# Reading a Binder Interface on a Bacterial Enoyl-CoA Hydratase, Swap by Swap

## The target and its site

The target is a bacterial enoyl-CoA hydratase, and the sequence shown may be only one domain of it. Enzymes of this family add water across the double bond of enoyl-CoA molecules, a step best known from fatty acid breakdown.

Target: MALPAVGASASLDKTITEQDIELFGQVSLDKNPVHFDEAYAKNTRFGGRIAHGMISAGLISAVIGTQVPGPGSIYLSQSLKFRAPVRIGDTVTATVTVTAVREDKPIVTLETVAKNQAGEVLVTGEAVILVDG

The binder is a minibinder of 71 residues: an opening loop, a long first helix, a connecting loop, then a second helix.

Starting design: SYNWAKYGFTAIEIEIIILEANLRTDESALRDILRNGRGLMGNPDPAADAAATREEIRRLRRRIAELEAQQ

Predicted starting complex, target first:
């Protein structure tokens, strides 16, 4: 598989549902009541339930693993800065963009961003990917 | 552990690449906090978030410098 070019980009949209949060809580074991208990969450700075921030990171991973660089991608690292909460009903767009490629040493660095339907930045970070095969 | 020599990297080189990605992520977040005056995740005290992010940046820069000295 050829390495991606610098500037190559892909994205994925997903509307976040209560079922997504239930399933993520089951698979991750993250049962924090801020994600599940509206009465509890109402009394936090968020004023209501929020999705697990790591769901947005999962969408970033999906773009990397399936689109750019795509199959053969092996995660070496992912930095994440959580900027704003994701709410039930938000549509999250995860976008990745190749910023560096080492063609003789197949390490690819990508800028990774998740935004909501209003263009608000939810999560930013960088992925370092080994492209193997 | 990975055999980075297969790809022409040392373990130290890989760690530096990763730490630099972390550093750029923190620098971008700090820049946005200072520009927009917004705290992370609805924090009403953006100055506290900026201060914590600066501390993280200092720690990352020190670690990168330590690793670079080992090469």
């Amino acid at each position: 598989m050829a390495l991606p070019a610098v500037g190559a980009s892909a994205s994925l949209d997903k509307t976040i549902t209560e079922q997504d949060i239930e399933l993520f809580g089951q698979v991750s074991l993250d049962k924090n009541p801020v994600h599940f208990d509206e009465a509890y969450a109402k009394n936090t700075r968020f004023g209501g339930r929020i999705a697990h921030g790591m769901i947005s990171a999962g969408l970033i991973s999906a773009v990397i693993g399936t689109q750019v660089p795509g199959p053969g991608s092996i995660y070496l690292s992912q930095s994440l800065k959580f900027r704003a909460p994701v709410r039930i009903g938000d549509t999250v767009t995860a976008t990745v963009t190749v910023t560096a490629v080492r063609e003789d040493k197949p390490i690819v660095t990508l800028e990774t961003v998740a935004k909501n339907q209003a263009g608000e930045v939810l999560v930013t970070g960088e992925a370092v990917i080994l492209v193997d095969g | 552990s990975y055999n980075w020599a297969k790809y022409g990297f040392t373990a130290i080189e890989i760690e530096i690449i990763i730490l630099e990605a972390n550093l750029r992520t923190d620098e971008s977040a700090l820049r946005d906090i200072l520009r927009n005056g917004r705290g992370l995740m609805g924090n009403p005290d953006p100055a506290a978030d900026a201060a914590a992010t600066r501390e993280e940046i200092r720690r990352l820069r020190r670690r990168i410098a330590e690793l670079e000295a080992q090469q």

The structures are all modelled, and each effect reported here rests on how a structure prediction model scores the interface, not on a measurement.

The site is mixed in character. Target strands supply greasy side chains (Leu76, Phe82, Ile107, Val128, Leu130) beside polar and charged ones (Ser77, Ser79, Lys81, Glu111, Glu126). Target loops add more positive charge through Arg45, Arg83, Arg102 and Lys105, along with Pro85 and Pro106. A binder here has to satisfy grease and charge side by side.

Each trial changes two binder residues in the current lead, the best design so far.

## Helix 1 and the loops that flank it

Q: Trial 1 makes the swaps Arg24→Lys/Ala29→Val, both on helix 1 of the binder. Does Lys do the same job as Arg, and is there room for Val?

A: The pair is predicted to bind worse, so the current lead stays as it is. Arg24 lies against the target's Glu126 and forms a salt bridge with it. Lys24 still touches Glu126 but hydrogen-bonds to target Thr99 instead. Val29 keeps Ala29's contact with target Lys81, while binder Leu40 loses its own. Losing the charge pair with Glu126 may be part of the cost, though the two swaps are not separated.

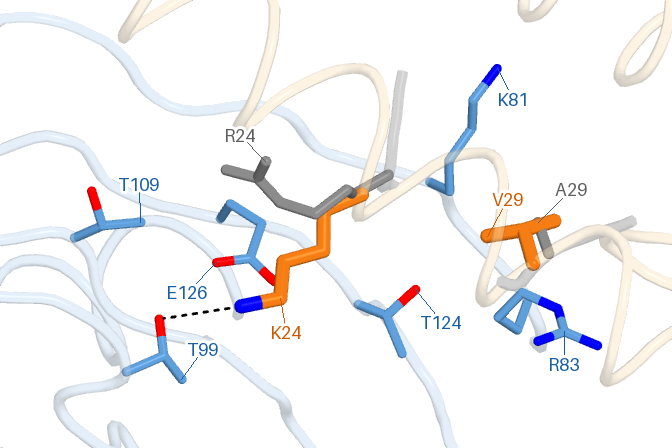
Arg24→Lys and Ala29→Val, with the original side chains in gray, the new ones in orange and target residues including Lys81, Thr99 and Glu126 in blue. These views use one predicted model apiece and draw its polar contacts as dashes; the discussion ignores those that don't recur across predictions.

Q: Trial 2 tests Tyr7→Asn/Asp32→Met, one in the opening loop and one near the end of helix 1. What do a smaller polar residue and an uncharged one do here?

A: Computed binding goes down by a large margin, and neither swap is kept. Tyr7 rests on the target's Pro106 and Leu130, and Asp32 forms a salt bridge with target Arg83. The model does not settle on a placement for the variant, so its new contacts can't be read. Asn lacks Tyr's ring and Met lacks Asp's charge, so either change could plausibly hurt.

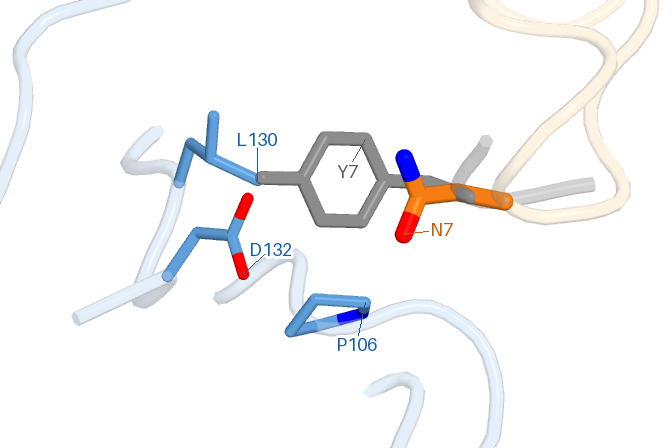
Tyr7→Asn near the target's Pro106, Leu130 and Asp132.

Q: Trial 3 turns to the connecting loop with Arg38→Leu/Asn43→Lys. Does it matter where the positive charge sits?

A: This variant is predicted to bind far worse, and the current lead is unchanged. Arg38 forms a salt bridge with the target's Glu120, and Asn43 sits against target Arg45. No reliable pose emerges for the variant. On charge alone, Leu38 cannot pair with Glu120 and Lys43 brings a like charge toward Arg45, so both swaps are suspects.

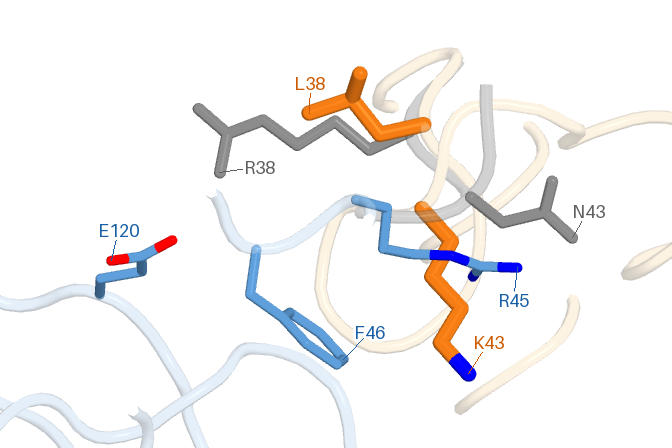
Arg38→Leu and Asn43→Lys, laid onto the earlier design's pose, near the target's Arg45, Phe46 and Glu120.

Q: Trial 4 stays in that loop with Leu40→Tyr/Met41→Gln. Can two greasy side chains give way to more polar ones?

A: Computed binding goes up, and both swaps carry forward into a new lead. Tyr40 keeps Leu40's contacts with target Lys81 and Arg83. Gln41 still covers Phe46 and Phe82 but gives up Met41's packing against Arg83, Ala84 and Pro85. Meanwhile the backbones of residues 40 and 41 both hydrogen-bond to target Arg45, and those of Arg38 and Gly39 to target Arg83. This richer backbone bonding may outweigh the lost packing.

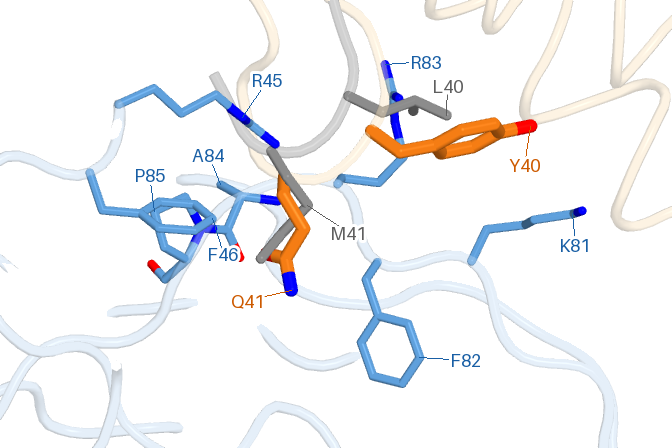
Leu40→Tyr and Met41→Gln beside target residues including Arg45, Phe46, Lys81, Phe82 and Arg83.

## Along helix 1

Q: Trial 5 makes the neighboring swaps Ile17→Met/Ile18→Arg in the first half of helix 1. How particular is the target about these two positions?

A: The result is predicted to bind far worse, and the lead keeps both Ile residues. Ile17 packs against the target's Arg102 and Val128, whereas Met17 makes only light contact there and with Leu76 and Ile107. Arg18 still lies on Ser77, as Ile18 does. Tyr2 loses target Leu130, and two backbone hydrogen bonds from the connecting loop disappear. Met's longer, more flexible chain may fill the space at 17 less well, but Arg18 could also be to blame.

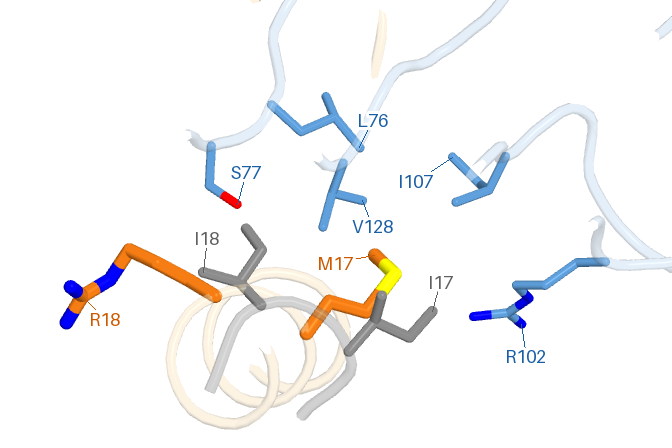
Ile17→Met and Ile18→Arg near the target's Leu76, Ser77, Arg102, Ile107 and Val128.

Q: Trial 6 moves further along the helix with Asp26→Ala/Ser28→Lys. What happens when a negative charge leaves and a positive one arrives?

A: It is predicted to bind better, and both swaps join the current lead. Asp26 has formed a salt bridge with target Lys81; Ala26 only grazes that residue. Ser28 has no lasting contact, while Lys28 lightly touches target Glu111. A positive charge near Glu111 is a plausible benefit, but the contacts alone do not explain why losing a salt bridge is tolerated.

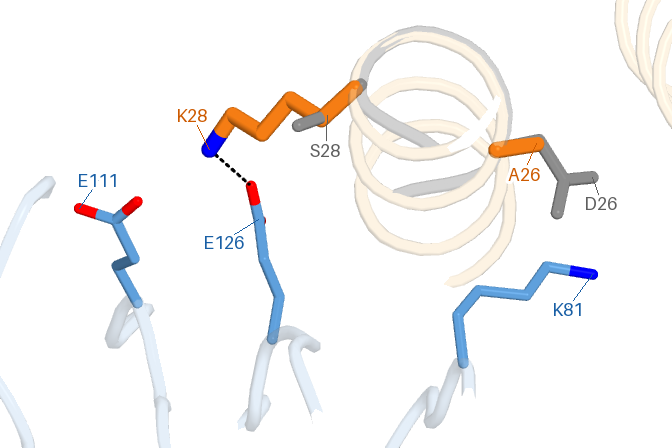
Asp26→Ala and Ser28→Lys near the target's Lys81, Glu111 and Glu126.

Q: Trial 7 tries Thr25→Ile/Ile33→Val. Would more grease at 25 and slightly less at 33 suit the site?

A: Computed binding falls sharply, so Thr25 and Ile33 remain. Thr25 hydrogen-bonds to the target's Ser79 and nestles against Ser79 and Gly125; Ile33 makes only slight contact with target Arg83. The variant has no dependable pose to inspect. Ile's side chain cannot hydrogen-bond to Ser79, which may explain some of the loss, though Val33 is not ruled out.

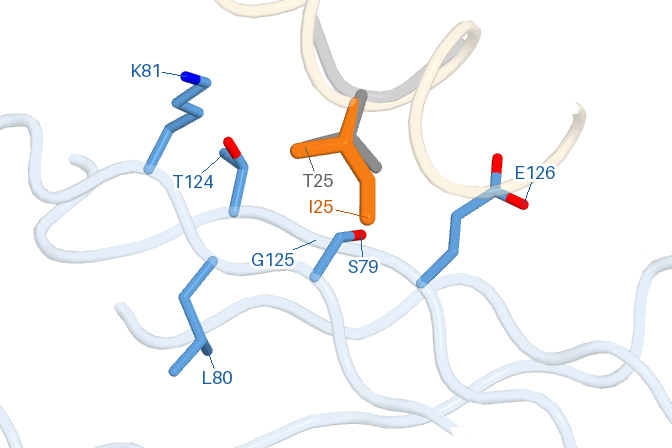
Thr25→Ile, laid onto the earlier design's pose, near target residues including Ser79, Gly125 and Glu126.

## The end of helix 1 and the connecting loop

Q: Trial 8 introduces two aromatics, Asp32→Tyr near the end of helix 1 and Gly42→Trp in the connecting loop. Does extra surface help?

A: The pair is predicted to bind worse and is not carried forward. Tyr32 packs against target Arg83, which Asp32 only grazes, and Trp42 covers target Phe46, Pro85 and Arg87. Arg38 also gains a salt bridge with target Glu120. But Gly42's backbone pairing with Arg83 is gone, as are Gly39's backbone hydrogen bond and Tyr40's packing there. Trp's bulk may disturb the loop where Gly fits.

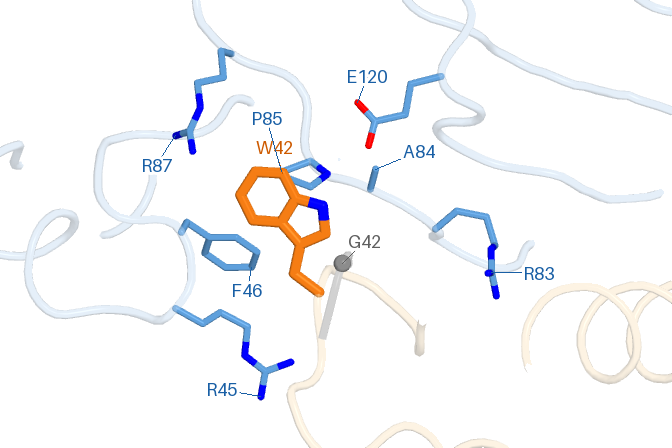
Gly42→Trp near target residues including Phe46, Arg83, Pro85, Arg87 and Glu120.

## Helix 1 again, from end to end

Q: Trial 9 lengthens two side chains with Asn22→Gln/Ala29→Met. Is there space for them?

A: Computed binding drops a long way, and the lead stands. Gln22 touches target Ser79 as lightly as Asn22 does. Met29 holds Ala29's contact with target Lys81 and adds Arg83, while Tyr40 loses its packing on Arg83. Met's larger side chain may crowd this spot, although the contacts do not account for so large a drop.

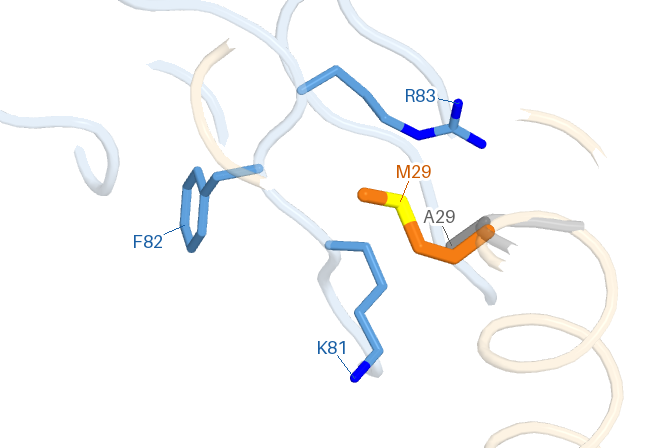
Ala29→Met near the target's Lys81, Phe82 and Arg83.

Q: Trial 10 combines Glu13→Met, early in helix 1, with Asn22→Ser. Do residues with only light contacts matter?

A: The variant is predicted to bind far worse, and neither swap is retained. Glu13 lightly touches target Lys105 and Asn22 lightly touches Ser79. The model gives no trustworthy placement after the change. Removing Glu13's negative charge near Lys105 is a possible cause, but the shared result leaves Ser22 open as another.

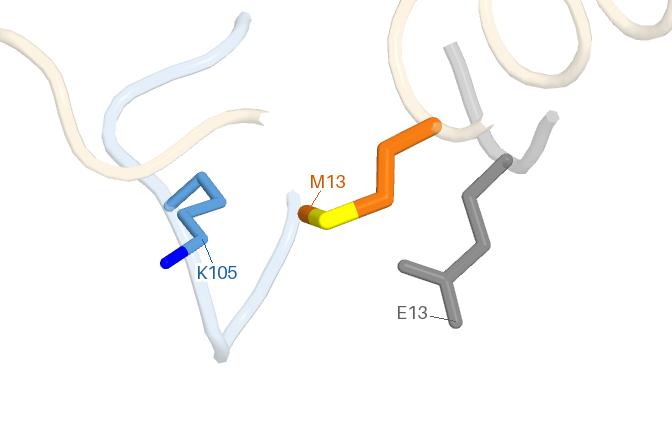
Glu13→Met near the target's Lys105.

Q: Trial 11 returns to position 17 with Ile17→Leu, joined by Ile33→Lys. Is a side chain of the same size enough?

A: Computed binding is much poorer, and both Ile residues stay. Ile17 packs on target Val128, and Ile33 brushes target Arg83. Again the pose is too uncertain to show what replaces those contacts. Lys33 would bring positive charge toward Arg83, a plausible penalty, while Leu17 differs from Ile in shape rather than size. The trial cannot say which matters more.

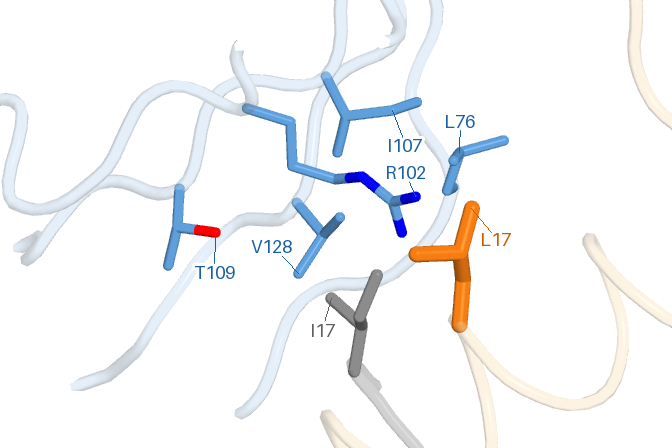
Ile17→Leu near target residues including Leu76, Arg102, Ile107 and Val128.

Q: Trial 12 trims one residue and enlarges another with Ile18→Val/Asn22→Phe. Does the trade pay?

A: Computed binding barely moves, so the swaps are not adopted. Val18 keeps Ile18's contact with target Ser77. Phe22 packs against target Gln78 and Ser79, where Asn22 makes only a light touch with Ser79. Val is greasy and branched like Ile, which may be why it serves about as well; the added aromatic contact brings no clear predicted gain.

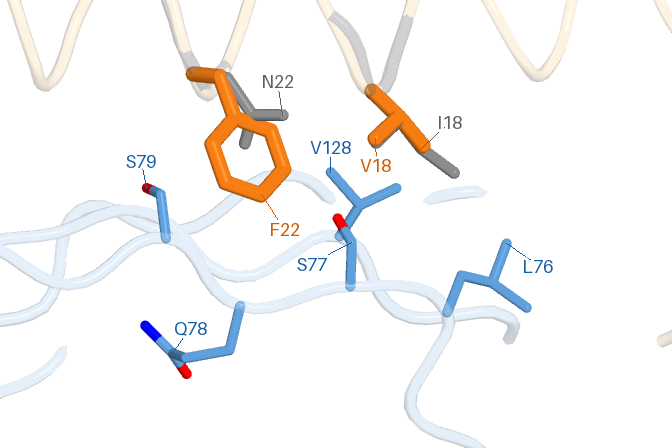
Ile18→Val and Asn22→Phe near target residues including Ser77, Gln78, Ser79 and Val128.

## The opening loop and the helices behind it

Q: Trial 13 tests Trp4→Val/Tyr7→Phe in the opening loop. What are a large ring and a hydroxyl group worth here?

A: The variant is predicted to bind about as well as the lead, which remains in place. Val4 loses Trp4's contact with target Leu76. Phe7 still rests on target Pro106 and Leu130 but gives up Tyr7's hydrogen bond to Asp132. Gly8's backbone hydrogen bond to target Lys105 also goes. At position 7, the aromatic ring may matter more than the hydroxyl.

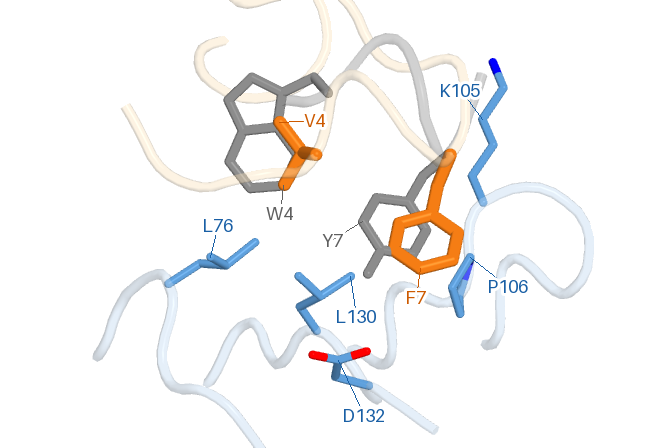
Trp4→Val and Tyr7→Phe near the target's Leu76, Lys105, Pro106, Leu130 and Asp132.

Q: Trial 14 pairs Ile17→Tyr with Glu56→Gln, the latter on helix 2. Can hydrogen bonds stand in for grease and charge?

A: It is predicted to bind far worse, and the lead does not change. Tyr17 hydrogen-bonds to target Arg102 and packs on it, but loses Val128. Gln56 exchanges Glu56's salt bridge with target Lys81 for a hydrogen bond. The missing greasy contact with Val128 and the missing charge pair are both reasonable explanations.

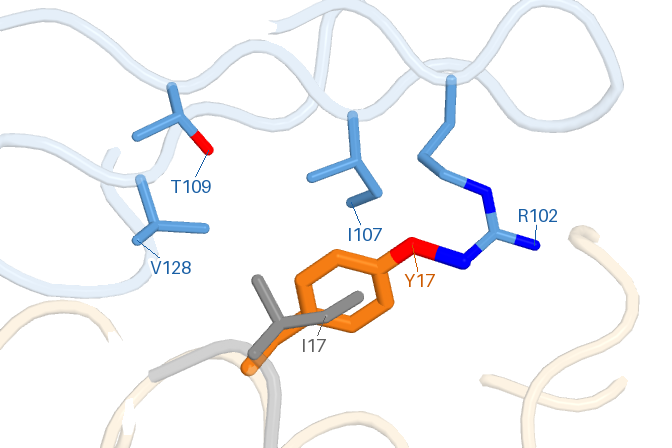
Ile17→Tyr near the target's Arg102, Ile107, Thr109 and Val128.

Q: Trial 15 tries Tyr7→Met/Ala26→Leu. Will flexible grease replace a ring, and will a larger residue fit at 26?

A: Computed binding is far lower, so Tyr7 and Ala26 are kept. Tyr7 packs on target Pro106 and Leu130 and hydrogen-bonds to Asp132; Ala26 only skims Lys81. The variant's placement is not reliable enough to compare. Met has no aromatic ring to set against Pro106 and Leu130, a likely handicap, but Leu26 may contribute too.

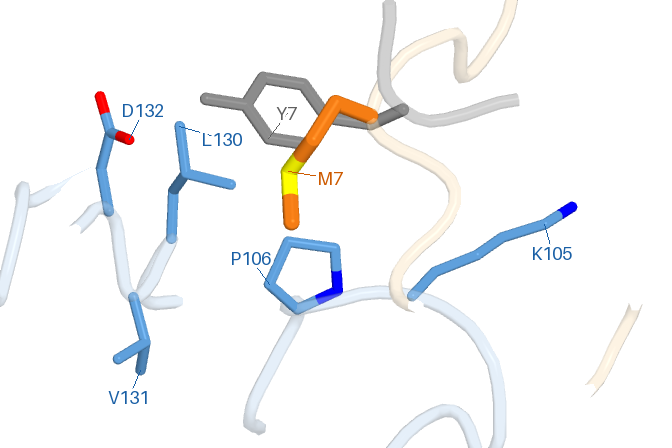
Tyr7→Met, laid onto the earlier design's pose, near target residues including Pro106, Leu130 and Asp132.

Q: Trial 16 makes Phe9→Met in the opening loop and Asn36→Ser at the end of helix 1. Does position 9 need its ring?

A: Computed binding improves, and both swaps enter a new lead. Phe9 packs on target Arg102, Lys105 and Ile107; Met9 keeps the last two. Ile14 now packs on Ile107 as well. Ser36 lightly touches target Arg83, while Tyr40 loses its packing there. Met's slimmer, more flexible chain may leave room for Ile14, though Ser36's share is unknown.

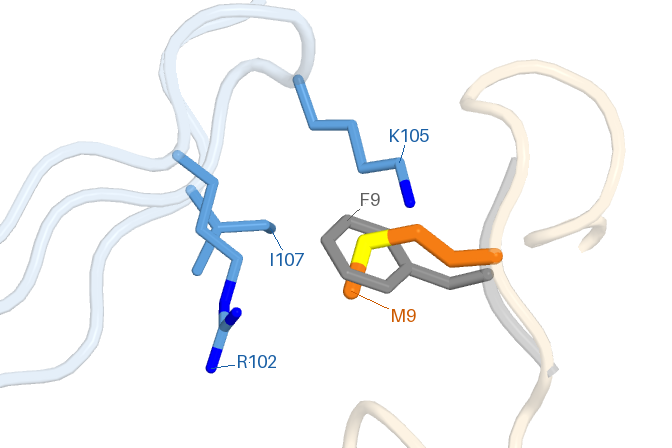
Phe9→Met near the target's Arg102, Lys105 and Ile107.

## Helix 1 and its neighboring loops, revisited

Q: Trial 17 puts two His residues on helix 1 with Ala21→His/Arg24→His. Can they serve target Glu126?

A: The variant is predicted to bind far worse, and it is set aside. His21 packs on target Thr109 and Val128 and hydrogen-bonds to Thr109 and Glu126. His24 hydrogen-bonds to Glu126 but lacks Arg24's salt bridge. Lys28 gains a salt bridge with target Glu111, yet Ile14 loses Ile107, and Ile17 and Ile18 lose Val128. His21, much larger than Ala, may be displacing that greasy packing.

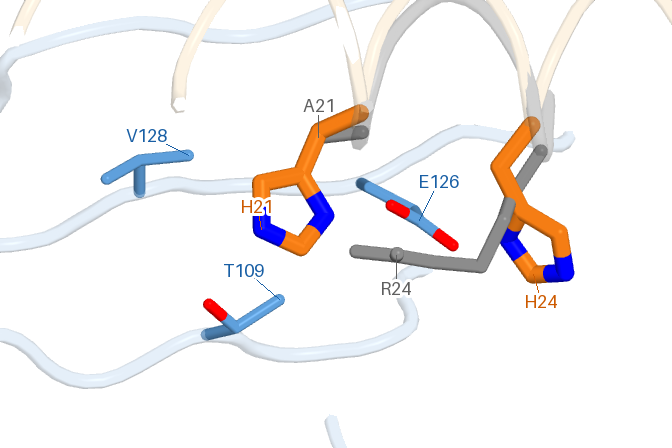
Ala21→His and Arg24→His near the target's Thr109, Glu126 and Val128.

Q: Trial 18 adds two rings with Ala29→Tyr/Gln41→Trp. Does broader coverage of the target pay off?

A: Computed binding goes down, and the lead holds. Tyr29 reaches target Arg83 as well as Lys81. Trp41 keeps Phe46 and Phe82 and adds Ala84 and Pro85, but its backbone pairing with Arg83 is lost. Contacts from Gly8, Thr25 and Lys28 disappear too. The bulk of the new rings may shift the binder away from those smaller contacts.

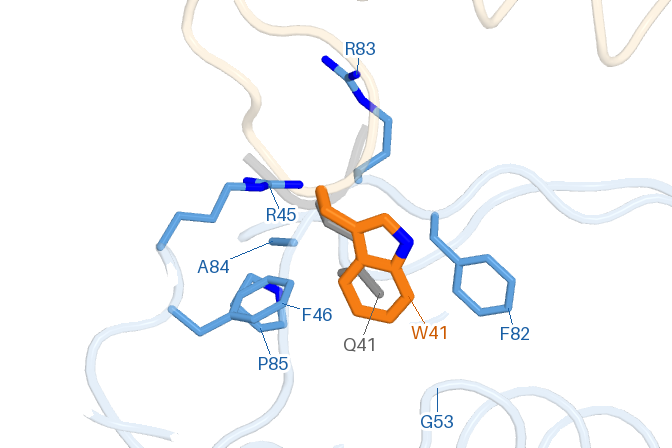
Gln41→Trp near target residues including Arg45, Phe46, Phe82, Ala84 and Pro85.

Q: Trial 19 makes Tyr2→Arg in the opening loop and Asn22→Thr on helix 1. How much rides on these positions?

A: There is next to no change in computed binding, and the swaps are not carried forward. Tyr2 packs on target Leu130, while Arg2 finds no lasting contact. Thr22 still lightly touches target Ser79 but not Ser77. The contact at Leu130 may therefore add little on its own.

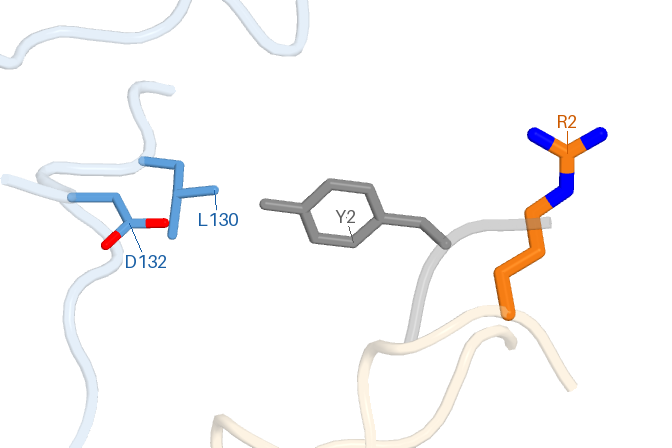
Tyr2→Arg near the target's Leu130 and Asp132.

## The final design

The overall best is the lead from trial 16. It carries Phe9→Met, Asp26→Ala, Ser28→Lys, Asn36→Ser, Leu40→Tyr and Met41→Gln, and is predicted to bind far better than the starting design.

Final design: SYNWAKYGMTAIEIEIIILEANLRTAEKALRDILRSGRGYQGNPDPAADAAATREEIRRLRRRIAELEAQQ

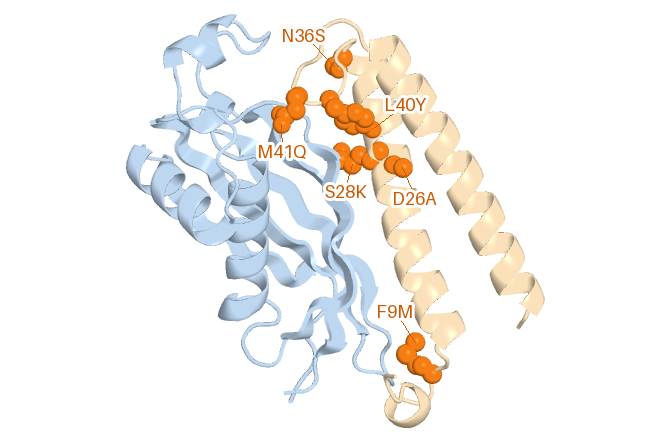
The whole final complex, with the target in pale blue, the binder in pale orange and the side chains that differ from the start as orange spheres.

## What this target wants from a binder

Every trial changes two residues at once, so these lessons are what the predictions favor, not proof about single positions.

Along helix 1, the predictions favor Ile at 17, against target Val128: Met, Leu and Tyr all come with large predicted losses. Position 18 appears to accept Val. Position 24 favors Arg, whose charge pairs with Glu126, and 25 favors Thr, which hydrogen-bonds to Ser79. Position 29 favors small Ala beside Lys81, since Val, Met and Tyr all accompany poorer results. Ala at 26 and Lys at 28, near Glu111, arrive together in an improvement.

In the opening loop, position 7 wants an aromatic ring against Pro106 and Leu130; Phe does about as well as Tyr, while Asn and Met fare badly. Met suits position 9. Positions 2 and 4 look more forgiving.

In the connecting loop, Tyr40 and Gln41 go with backbone hydrogen bonding to Arg45, Phe82 and Arg83. Arg at 38 and Gly at 42 are the safer choices. On helix 2, Glu56 offers a negative charge to Lys81.

What to avoid is bulk for its own sake: large side chains at 21, 29, 41 and 42 add contacts, yet their variants are all predicted to bind worse. It also seems wise not to give up charge pairs with Glu126 or Lys81 lightly, though the Asp26→Ala trial shows that one such pair can go when its partner swap and the rest of the interface compensate.